Scientist: One glutamate, on a loop of a DUF4375 domain-containing protein from a Rhodobiaceae bacterium, sits against this nanobody's CDR3.

The target is: MNKNMPACEQDPEKFKYLIQVIKDLLVTQIILTKKSGGQLLNEGEFINTLPKKKFIYGYLTGFITCFLQITIFNDTVSINKALLSFFHGFYGKKQAITIISNTQKYYKEGKLYKEGFETGYNESKELQEGPEDTLITGLAKYLESIEKK

The starting binder is: EVQLVESGGGLVQAGDSLRLSCTASGRTSSIYLTAWFRQAPGKEREFVSVINWVNDKTDYADSVRGRFSISADSAKNTVYLQMNSLKPEDTAVYYCAVNTNYRKTPSPDESDYDHWGQGTQVTVSS

Modelled complex:
Amino acid sequence: MNKNMPACEQDPEKFKYLIQVIKDLLVTQIILTKKSGGQLLNEGEFINTLPKKKFIYGYLTGFITCFLQITIFNDTVSINKALLSFFHGFYGKKQAITIISNTQKYYKEGKLYKEGFETGYNESKELQEGPEDTLITGLAKYLESIEKK
Amino acid sequence: EVQLVESGGGLVQAGDSLRLSCTASGRTSSIYLTAWFRQAPGKEREFVSVINWVNDKTDYADSVRGRFSISADSAKNTVYLQMNSLKPEDTAVYYCAVNTNYRKTPSPDESDYDHWGQGTQVTVSS
């Protein structure tokens, strides 16, 4: 009998490890932009830790997608499960479903979503293929830019 | 923080096999590389093998390549060193060590490792 299981179901502990690695990388950028009191975020819920901005939606989608695409978790179900987990953590369940359901529309209609996606995707790729001292800063730089306004 | 416990050392005969384990606890998501080093009496500590947890890439010292195999088990937060065709020259204290700064490439350089276990003795008699 052939098994058609997504990779995230075939090796759930490795998937969980990679999700936590991605989370640590992204949360570090958020912490670096906080000016007061925000050195740690709630583990289960990050609601109100990120603004509702198309650049950020794109950045997260692109970064997470690229990160997983170079692992065994490159199937659509595994990637979508990860995206739901991160958007749920940052924005809550209802908003996460809305964002994920609209990714194709956002990409086609939104210059900021596309810029975010390409920034996140390329930074994840550079982290894997570039110099060992590669830094990921695109989310942090964007957050700083909107705080100055 | 990260804590490491090695196990599996012992006394064996030349030609035997032995499997070492390095179990991590604490903030294990910060571990990117796990390596084995060894130190024979009166000698400098030397690289044996390394695995990258993210991409599963491995590397080996030439002296053990083809005889030793490193692997990781995410469910147990454990890295194994399978040592086959053991020789008296393999007699040493074996240390596991981890790198907690993101890396994509296995590193044989002991200065890239920031947490170390206490070591486990492997003795291979002729």
């Amino acid at each position: 009998m052939n098994k058609n299981m997504p990779a995230c179901e075939q090796d759930p502990e490795k998937f969980k490890y990679l999700i936590q690695v991605i989370k640590d990388l992204l949360v570090t950028q958020i912490i670096l932009t906080k000016k007061s009191g925000g050195q740690l975020l709630n583990e289960g819920e990050f609601i109100n830790t990120l603004p509702k901005k198309k650049f950020i939606y794109g950045y997260l989608t692109g970064f997470i997608t690229c990160f997983l695409q170079i692992t065994i978790f490159n199937d659509t179900v595994s990637i979508n499960k990860a995206l739901l987990s991160f958007f749920h953590g940052f924005y809550g369940k209802k908003q996460a479903i809305t964002i994920i359901s609209n990714t194709q529309k956002y990409y086609k209609e939104g210059k900021l979503y596309k810029e975010g996606f390409e920034t996140g995707y390329n930074e994840s790729k550079e982290l894997q293929e570039g110099p060992e001292d590669t830094l990921i800063t695109g989310l942090a730089k964007y957050l700083e830019s909107i705080e100055k306004k | 923080e990260v804590q490491l416990v090695e196990s599996g050392g012992g006394l064996v005969q030349a030609g035997d096999s032995l499997r070492l384990s390095c179990t991590a606890s604490g903030r294990t998501s910060s571990i990117y590389l796990t390596a084995w080093f060894r130190q024979a009496p009166g000698k400098e500590r030397e690289f044996v093998s390394v695995i990258n947890w993210v991409n599963d890439k491995t590397d080996y010292a030439d002296s053990v390549r083809g005889r030793f195999s490193i692997s990781a088990d995410s469910a147990k937060n454990t890295v194994y060193l399978q040592m086959n065709s053991l020789k008296p020259e393999d007699t040493a204290v074996y240390y596991c060590a981890v790198n907690t700064n993101y890396r994509k490439t296995p590193s044989p350089d002991e200065s890239d490792y920031d947490h170390w276990g206490q070591g486990t003795q492997v003795t291979v008699s002729s």

Colleague: That is the target's Glu132, beside a largely helical site. Every structure and change in binding here is computed, not measured. Numbering runs sequentially along each chain, without an antibody scheme. All mutations are in the binder, each design building on the best so far, the incumbent.

Scientist: I'm considering isoleucine in place of Asp56 and leucine in place of Tyr102. Better or worse than the start?

Colleague: Far worse; predicted binding drops. Asp56 in CDR2 forms a salt bridge with target Lys14, and Tyr102 in CDR3 rests against target Phe67 and Leu127. The charge and ring disappear together, so either loss could explain why no reliable pose emerges.

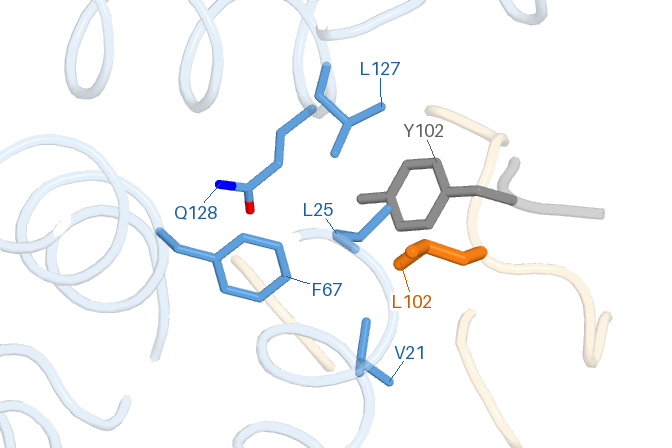
Leucine (orange) in place of Tyr102 (gray), with target residues including Phe67 and Leu127 in blue. These views use one predicted model apiece and draw its polar contacts as dashes; some don't hold up in repeat predictions, and the text doesn't count them.

Scientist: Does affinity rise or fall with glutamate in place of Asp56 and leucine in place of Arg103?

Colleague: Predicted affinity falls sharply. Leucine cannot keep Arg103's salt bridge to target Glu132, and the longer glutamate may meet target Lys14 poorly. Without a trustworthy pose, both are inferences.

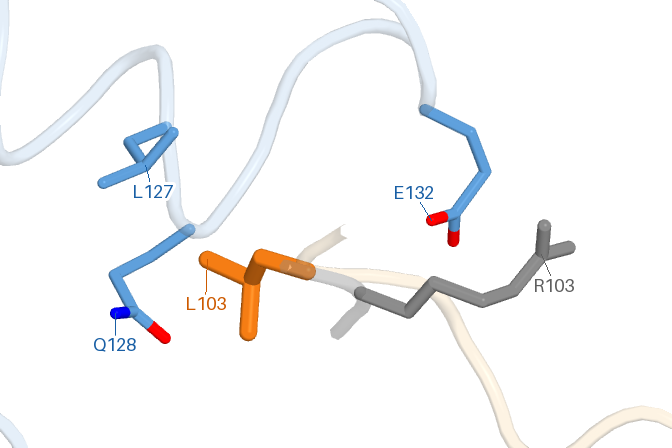
Leucine in place of Arg103, overlaid on the earlier pose, with target Leu127, Gln128 and Glu132.

Scientist: What should I expect from glycine in place of Ser29, isoleucine in place of Val54, arginine in place of Lys104 and glycine in place of Thr105?

Colleague: Much poorer binding is expected, with uncertain placement. The glycines remove hydroxyls that hydrogen-bond to target Asp24 and Glu132. Arginine keeps Lys104's charge but perhaps not its fit against the target backbone at Gly130 and Pro131, while isoleucine adds bulk beside target Leu18 and Phe67.

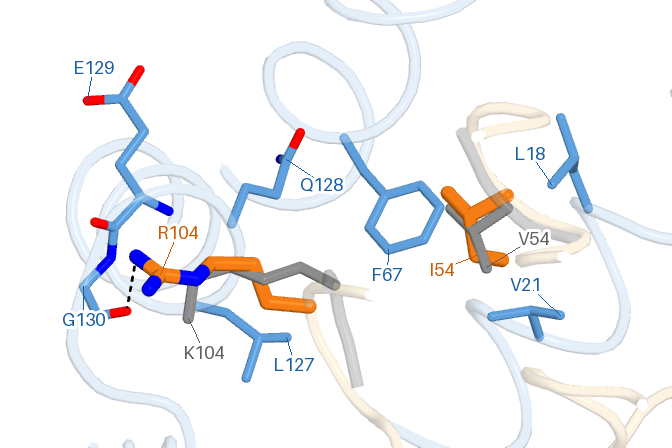
Arginine in place of Lys104 and isoleucine in place of Val54, with target Leu18, Phe67 and Gly130.

Scientist: Pick a word for histidine in place of Tyr32 and aspartate in place of Thr105: stronger or weaker?

Colleague: Neither; predicted binding is about equal, so the incumbent stays. His32 in CDR1 touches target Val21 as tyrosine does. Asp105 trades a hydrogen bond to target Glu132 for a like charge nearby, which looks unfavorable; the contacts don't explain the tie.

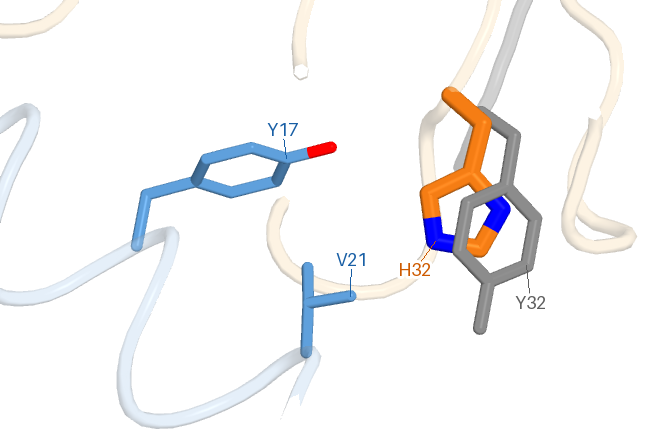
Histidine in place of Tyr32, with target Tyr17 and Val21.

Scientist: Weaker or stronger: glutamine in place of Ser29, phenylalanine in place of Tyr32, asparagine in place of Arg103 and arginine in place of Thr105?

Colleague: Far weaker, as modelled, with no dependable pose. Arg103's salt bridge and Thr105's hydroxyl both serve target Glu132, and the new arginine apparently cannot compensate. The CDR1 mutations may also disturb contacts with target Gln20, Val21 and Asp24.

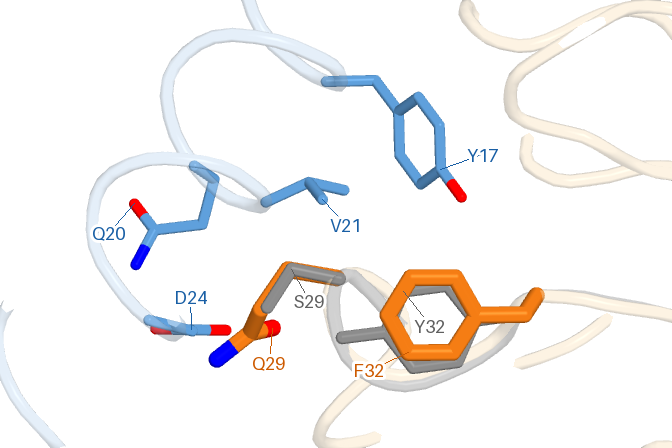
Glutamine in place of Ser29 and phenylalanine in place of Tyr32, on the earlier pose, with target Gln20, Val21 and Asp24.

Scientist: Which way does binding move with tyrosine in place of both Ser29 and Trp53, and threonine in place of both Asp56 and Lys104?

Colleague: Steeply downward in the prediction. The threonines remove salt bridges to target Lys14 and Glu132, and position 53 offers target Tyr17 a smaller ring. Tyr29 might crowd target Gln20, but the new geometry is unresolved.

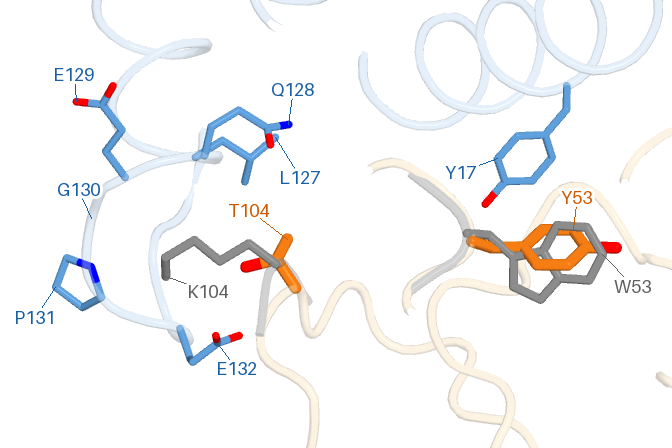
Threonine in place of Lys104 and tyrosine in place of Trp53, on the earlier pose, with target Tyr17 and Glu132.

Scientist: I'm considering proline in place of Ser30, isoleucine in place of Val54, arginine in place of Asn101 and serine in place of Thr105. Better or worse?

Colleague: Better; predicted binding improves, and this becomes the incumbent. Ser30 has no lasting contact, whereas Pro30 lies against target Gln20, Val21 and Asp24 and may stiffen CDR1. Ile54 meets target Tyr17, Leu18 and Val21, with a backbone hydrogen bond to Lys14. Ser105 keeps the bond to target Glu132, and Arg101 finds no steady partner.

Elsewhere, binder Tyr32 gains a hydrogen bond to target Asp24 and binder Tyr102 reaches target Leu25, though some other contacts lapse. Better nonpolar packing is plausible, but no single mutation can take the credit.

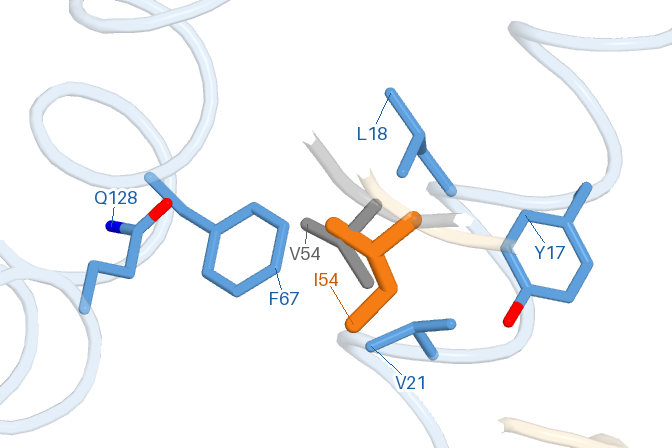
Isoleucine in place of Val54, with target Tyr17, Leu18, Val21 and Phe67.

Scientist: Is affinity enhanced or diminished by glycine in place of Ser29, leucine in place of Ile31, valine in place of Tyr102 and serine in place of Lys104?

Colleague: Computed affinity is greatly diminished, and no convincing pose remains. Valine and serine are probably too short to reproduce Tyr102's packing against target Leu25 and Leu127 and Lys104's bonds around target Glu132. The CDR1 mutations could contribute too.

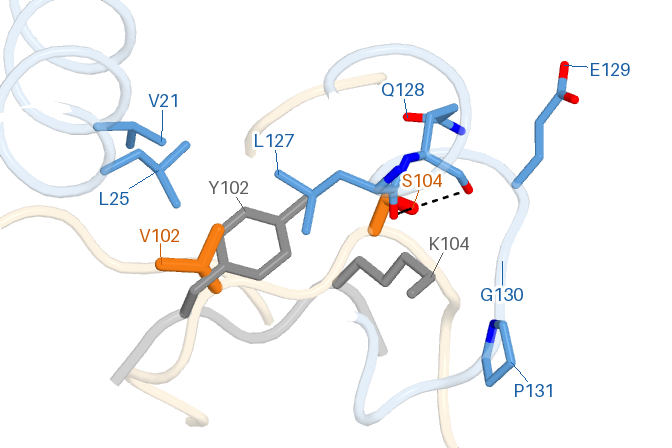
Serine in place of Lys104 and valine in place of Tyr102, with target Leu25, Leu127 and Gly130.

Scientist: How might the binder fare with glycine in place of Ser29, tryptophan in place of Tyr32, glutamine in place of Arg103 and isoleucine in place of Ser105?

Colleague: Far poorer binding is expected. Ser29 only grazes target Asp24, so likelier causes are the lost charge and hydroxyl facing target Glu132, or tryptophan's bulk near target Val21. The pose is too uncertain to tell.

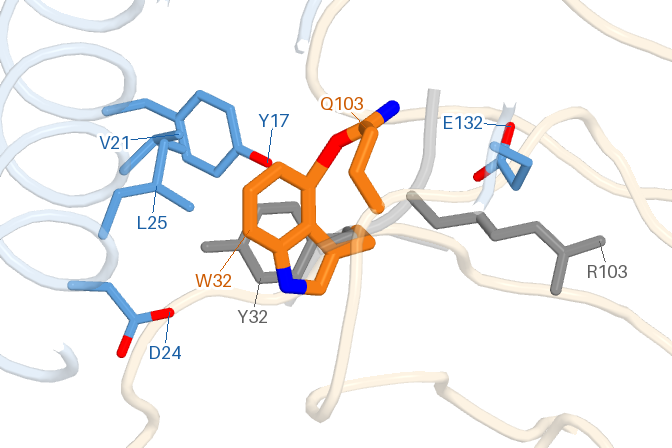
Tryptophan in place of Tyr32 and glutamine in place of Arg103, on the earlier pose, with target Val21, Asp24 and Glu132.

Scientist: Stronger or weaker, with asparagine in place of Ser29, Tyr32 and Arg103, and phenylalanine in place of Tyr102?

Colleague: Much weaker by prediction, without a settled pose. Phenylalanine preserves a ring for the target's leucines, but the asparagines remove the ring against target Val21 and the charge facing target Glu132, plausibly the larger costs.

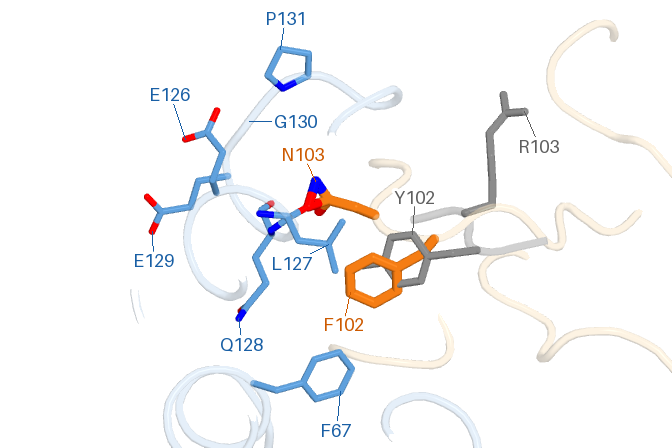
Phenylalanine in place of Tyr102 and asparagine in place of Arg103, with target Phe67, Leu127 and Gln128.

Scientist: Weaker or stronger: isoleucine in place of both Tyr32 and Asp56?

Colleague: Far weaker, as computed. No credible pose appears, but isoleucine's side chain can neither hydrogen-bond to target Asp24 nor pair with target Lys14, which may explain it.

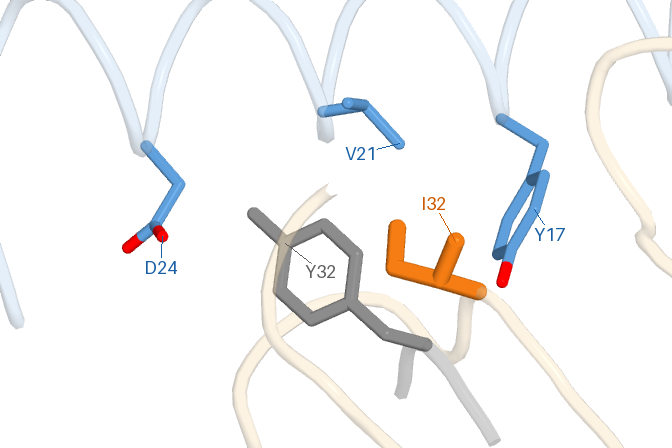
Isoleucine in place of Tyr32, with target Tyr17, Val21 and Asp24.

Scientist: Which direction does binding take with lysine in place of both Pro30 and Tyr32?

Colleague: Predicted binding heads sharply downward, leaving the placement doubtful. Target Asp24 might attract lysines, but both original rings lie against target Val21, whose nonpolar surface probably suits flexible, charged chains poorly.

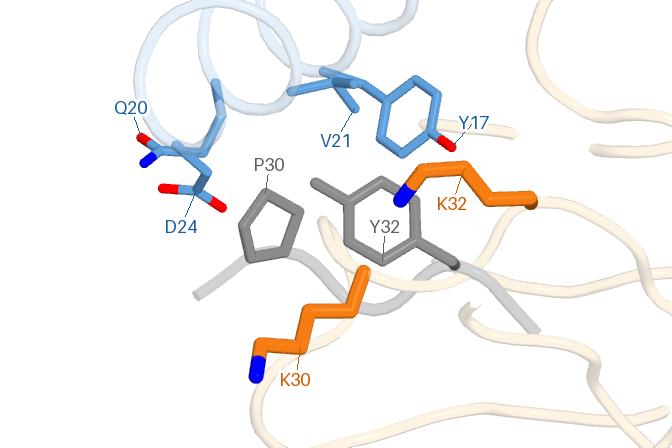
Lysine in place of Pro30 and Tyr32, with target Gln20, Val21 and Asp24.

Scientist: Suppose I order isoleucine in place of Tyr102 and asparagine in place of Arg103. Better or worse than the incumbent?

Colleague: Far worse; modelled binding drops, with no reliable arrangement. Branched isoleucine may not cover target Leu25 and Leu127 as a flat ring does, and asparagine forfeits the salt bridge to target Glu132.

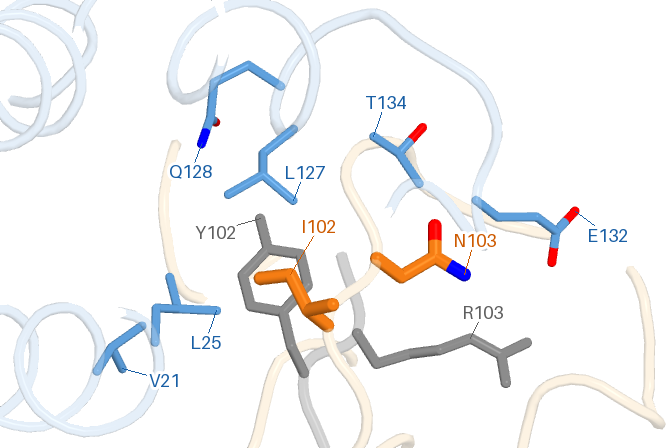
Isoleucine in place of Tyr102 and asparagine in place of Arg103, with target Leu25, Leu127 and Glu132.

Scientist: Is affinity enhanced or diminished by glutamate in place of Asn52 and histidine in place of Lys104?

Colleague: Predicted affinity is enhanced, and both mutations join the incumbent. His104 gives up lysine's salt bridge to target Glu132, but nestles against target Gln128, Glu129 and Glu132 and hydrogen-bonds to the backbone of Gln128 and Gly130. Position 52 in CDR2 has no stable target contact before or after.

Binder Asn55 gains a bond to target Ile70's backbone, while binder Tyr32 loses its bond to target Asp24 and binder Ile54 loses some packing. Fit may matter more than charge at 104, though Glu52 could help indirectly.

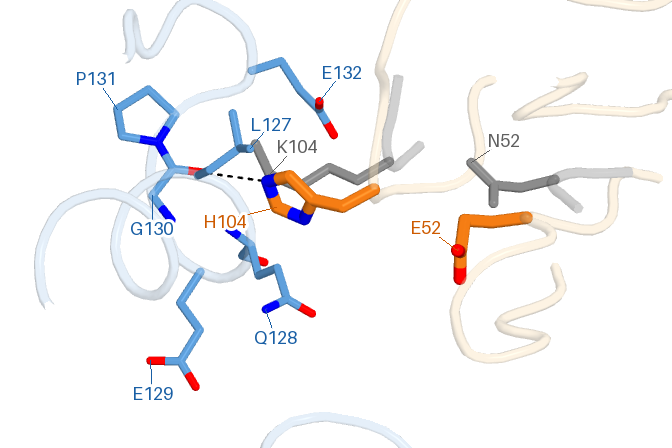
Histidine in place of Lys104 and glutamate in place of Asn52, with target Leu127 through Glu132.

Scientist: What should I expect from isoleucine in place of both Ser29 and Pro30, and alanine in place of both Tyr32 and Ser105?

Colleague: Much poorer binding is expected. The binder shifts: Ile29 and Ala32 meet target Tyr17, which Ile30 merely brushes. Positions 30 and 32 leave target Val21, and Ala105 loses hold of target Glu132. New contacts elsewhere apparently don't repay those losses.

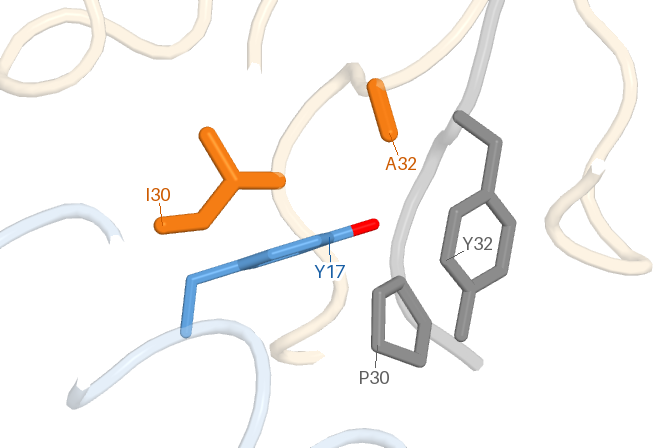
Isoleucine in place of Pro30 and alanine in place of Tyr32, with target Tyr17 and the old binder overlaid on the new pose.

Scientist: Which design comes out best?

Colleague: The one carrying Pro30, Glu52, Ile54, Arg101, His104 and Ser105, predicted to bind far better than the start, with a confidently modelled interface.

Its sequence is: EVQLVESGGGLVQAGDSLRLSCTASGRTSPIYLTAWFRQAPGKEREFVSVIEWINDKTDYADSVRGRFSISADSAKNTVYLQMNSLKPEDTAVYYCAVNTRYRHSPSPDESDYDHWGQGTQVTVSS

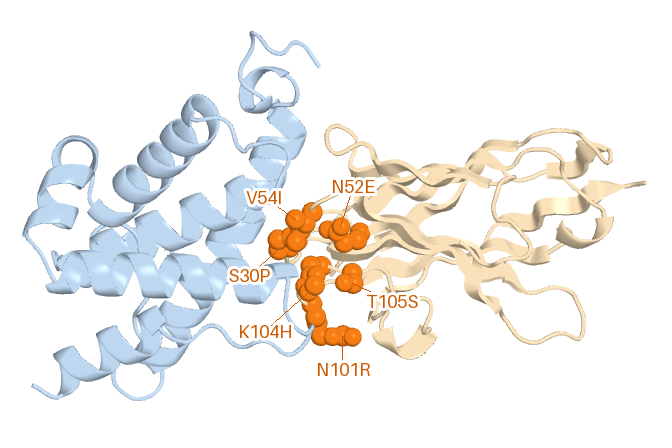
The final complex, target pale blue and binder pale orange, with side chains that differ from the start as orange spheres.

Scientist: So what does this target want from a binder?

Colleague: Along its helices, the predictions favor rings and nonpolar side chains: binder Pro30 and Tyr32 against target Val21, Trp53 against Tyr17, Ile54 against Leu18 and Phe67, and Tyr102 against Leu25 and Leu127. Histidine also seems tolerable at 32. They favor keeping binder Asp56 opposite target Lys14. For the target's Glu132 loop, they prefer a long Arg103, a hydrogen-bonding His104 and a small hydroxyl at 105.

They discourage replacing binder Asp56, Tyr102 or Arg103, removing the ring at 32, or putting a small side chain at 104. Those mutations always come with others, so each warning is an inference.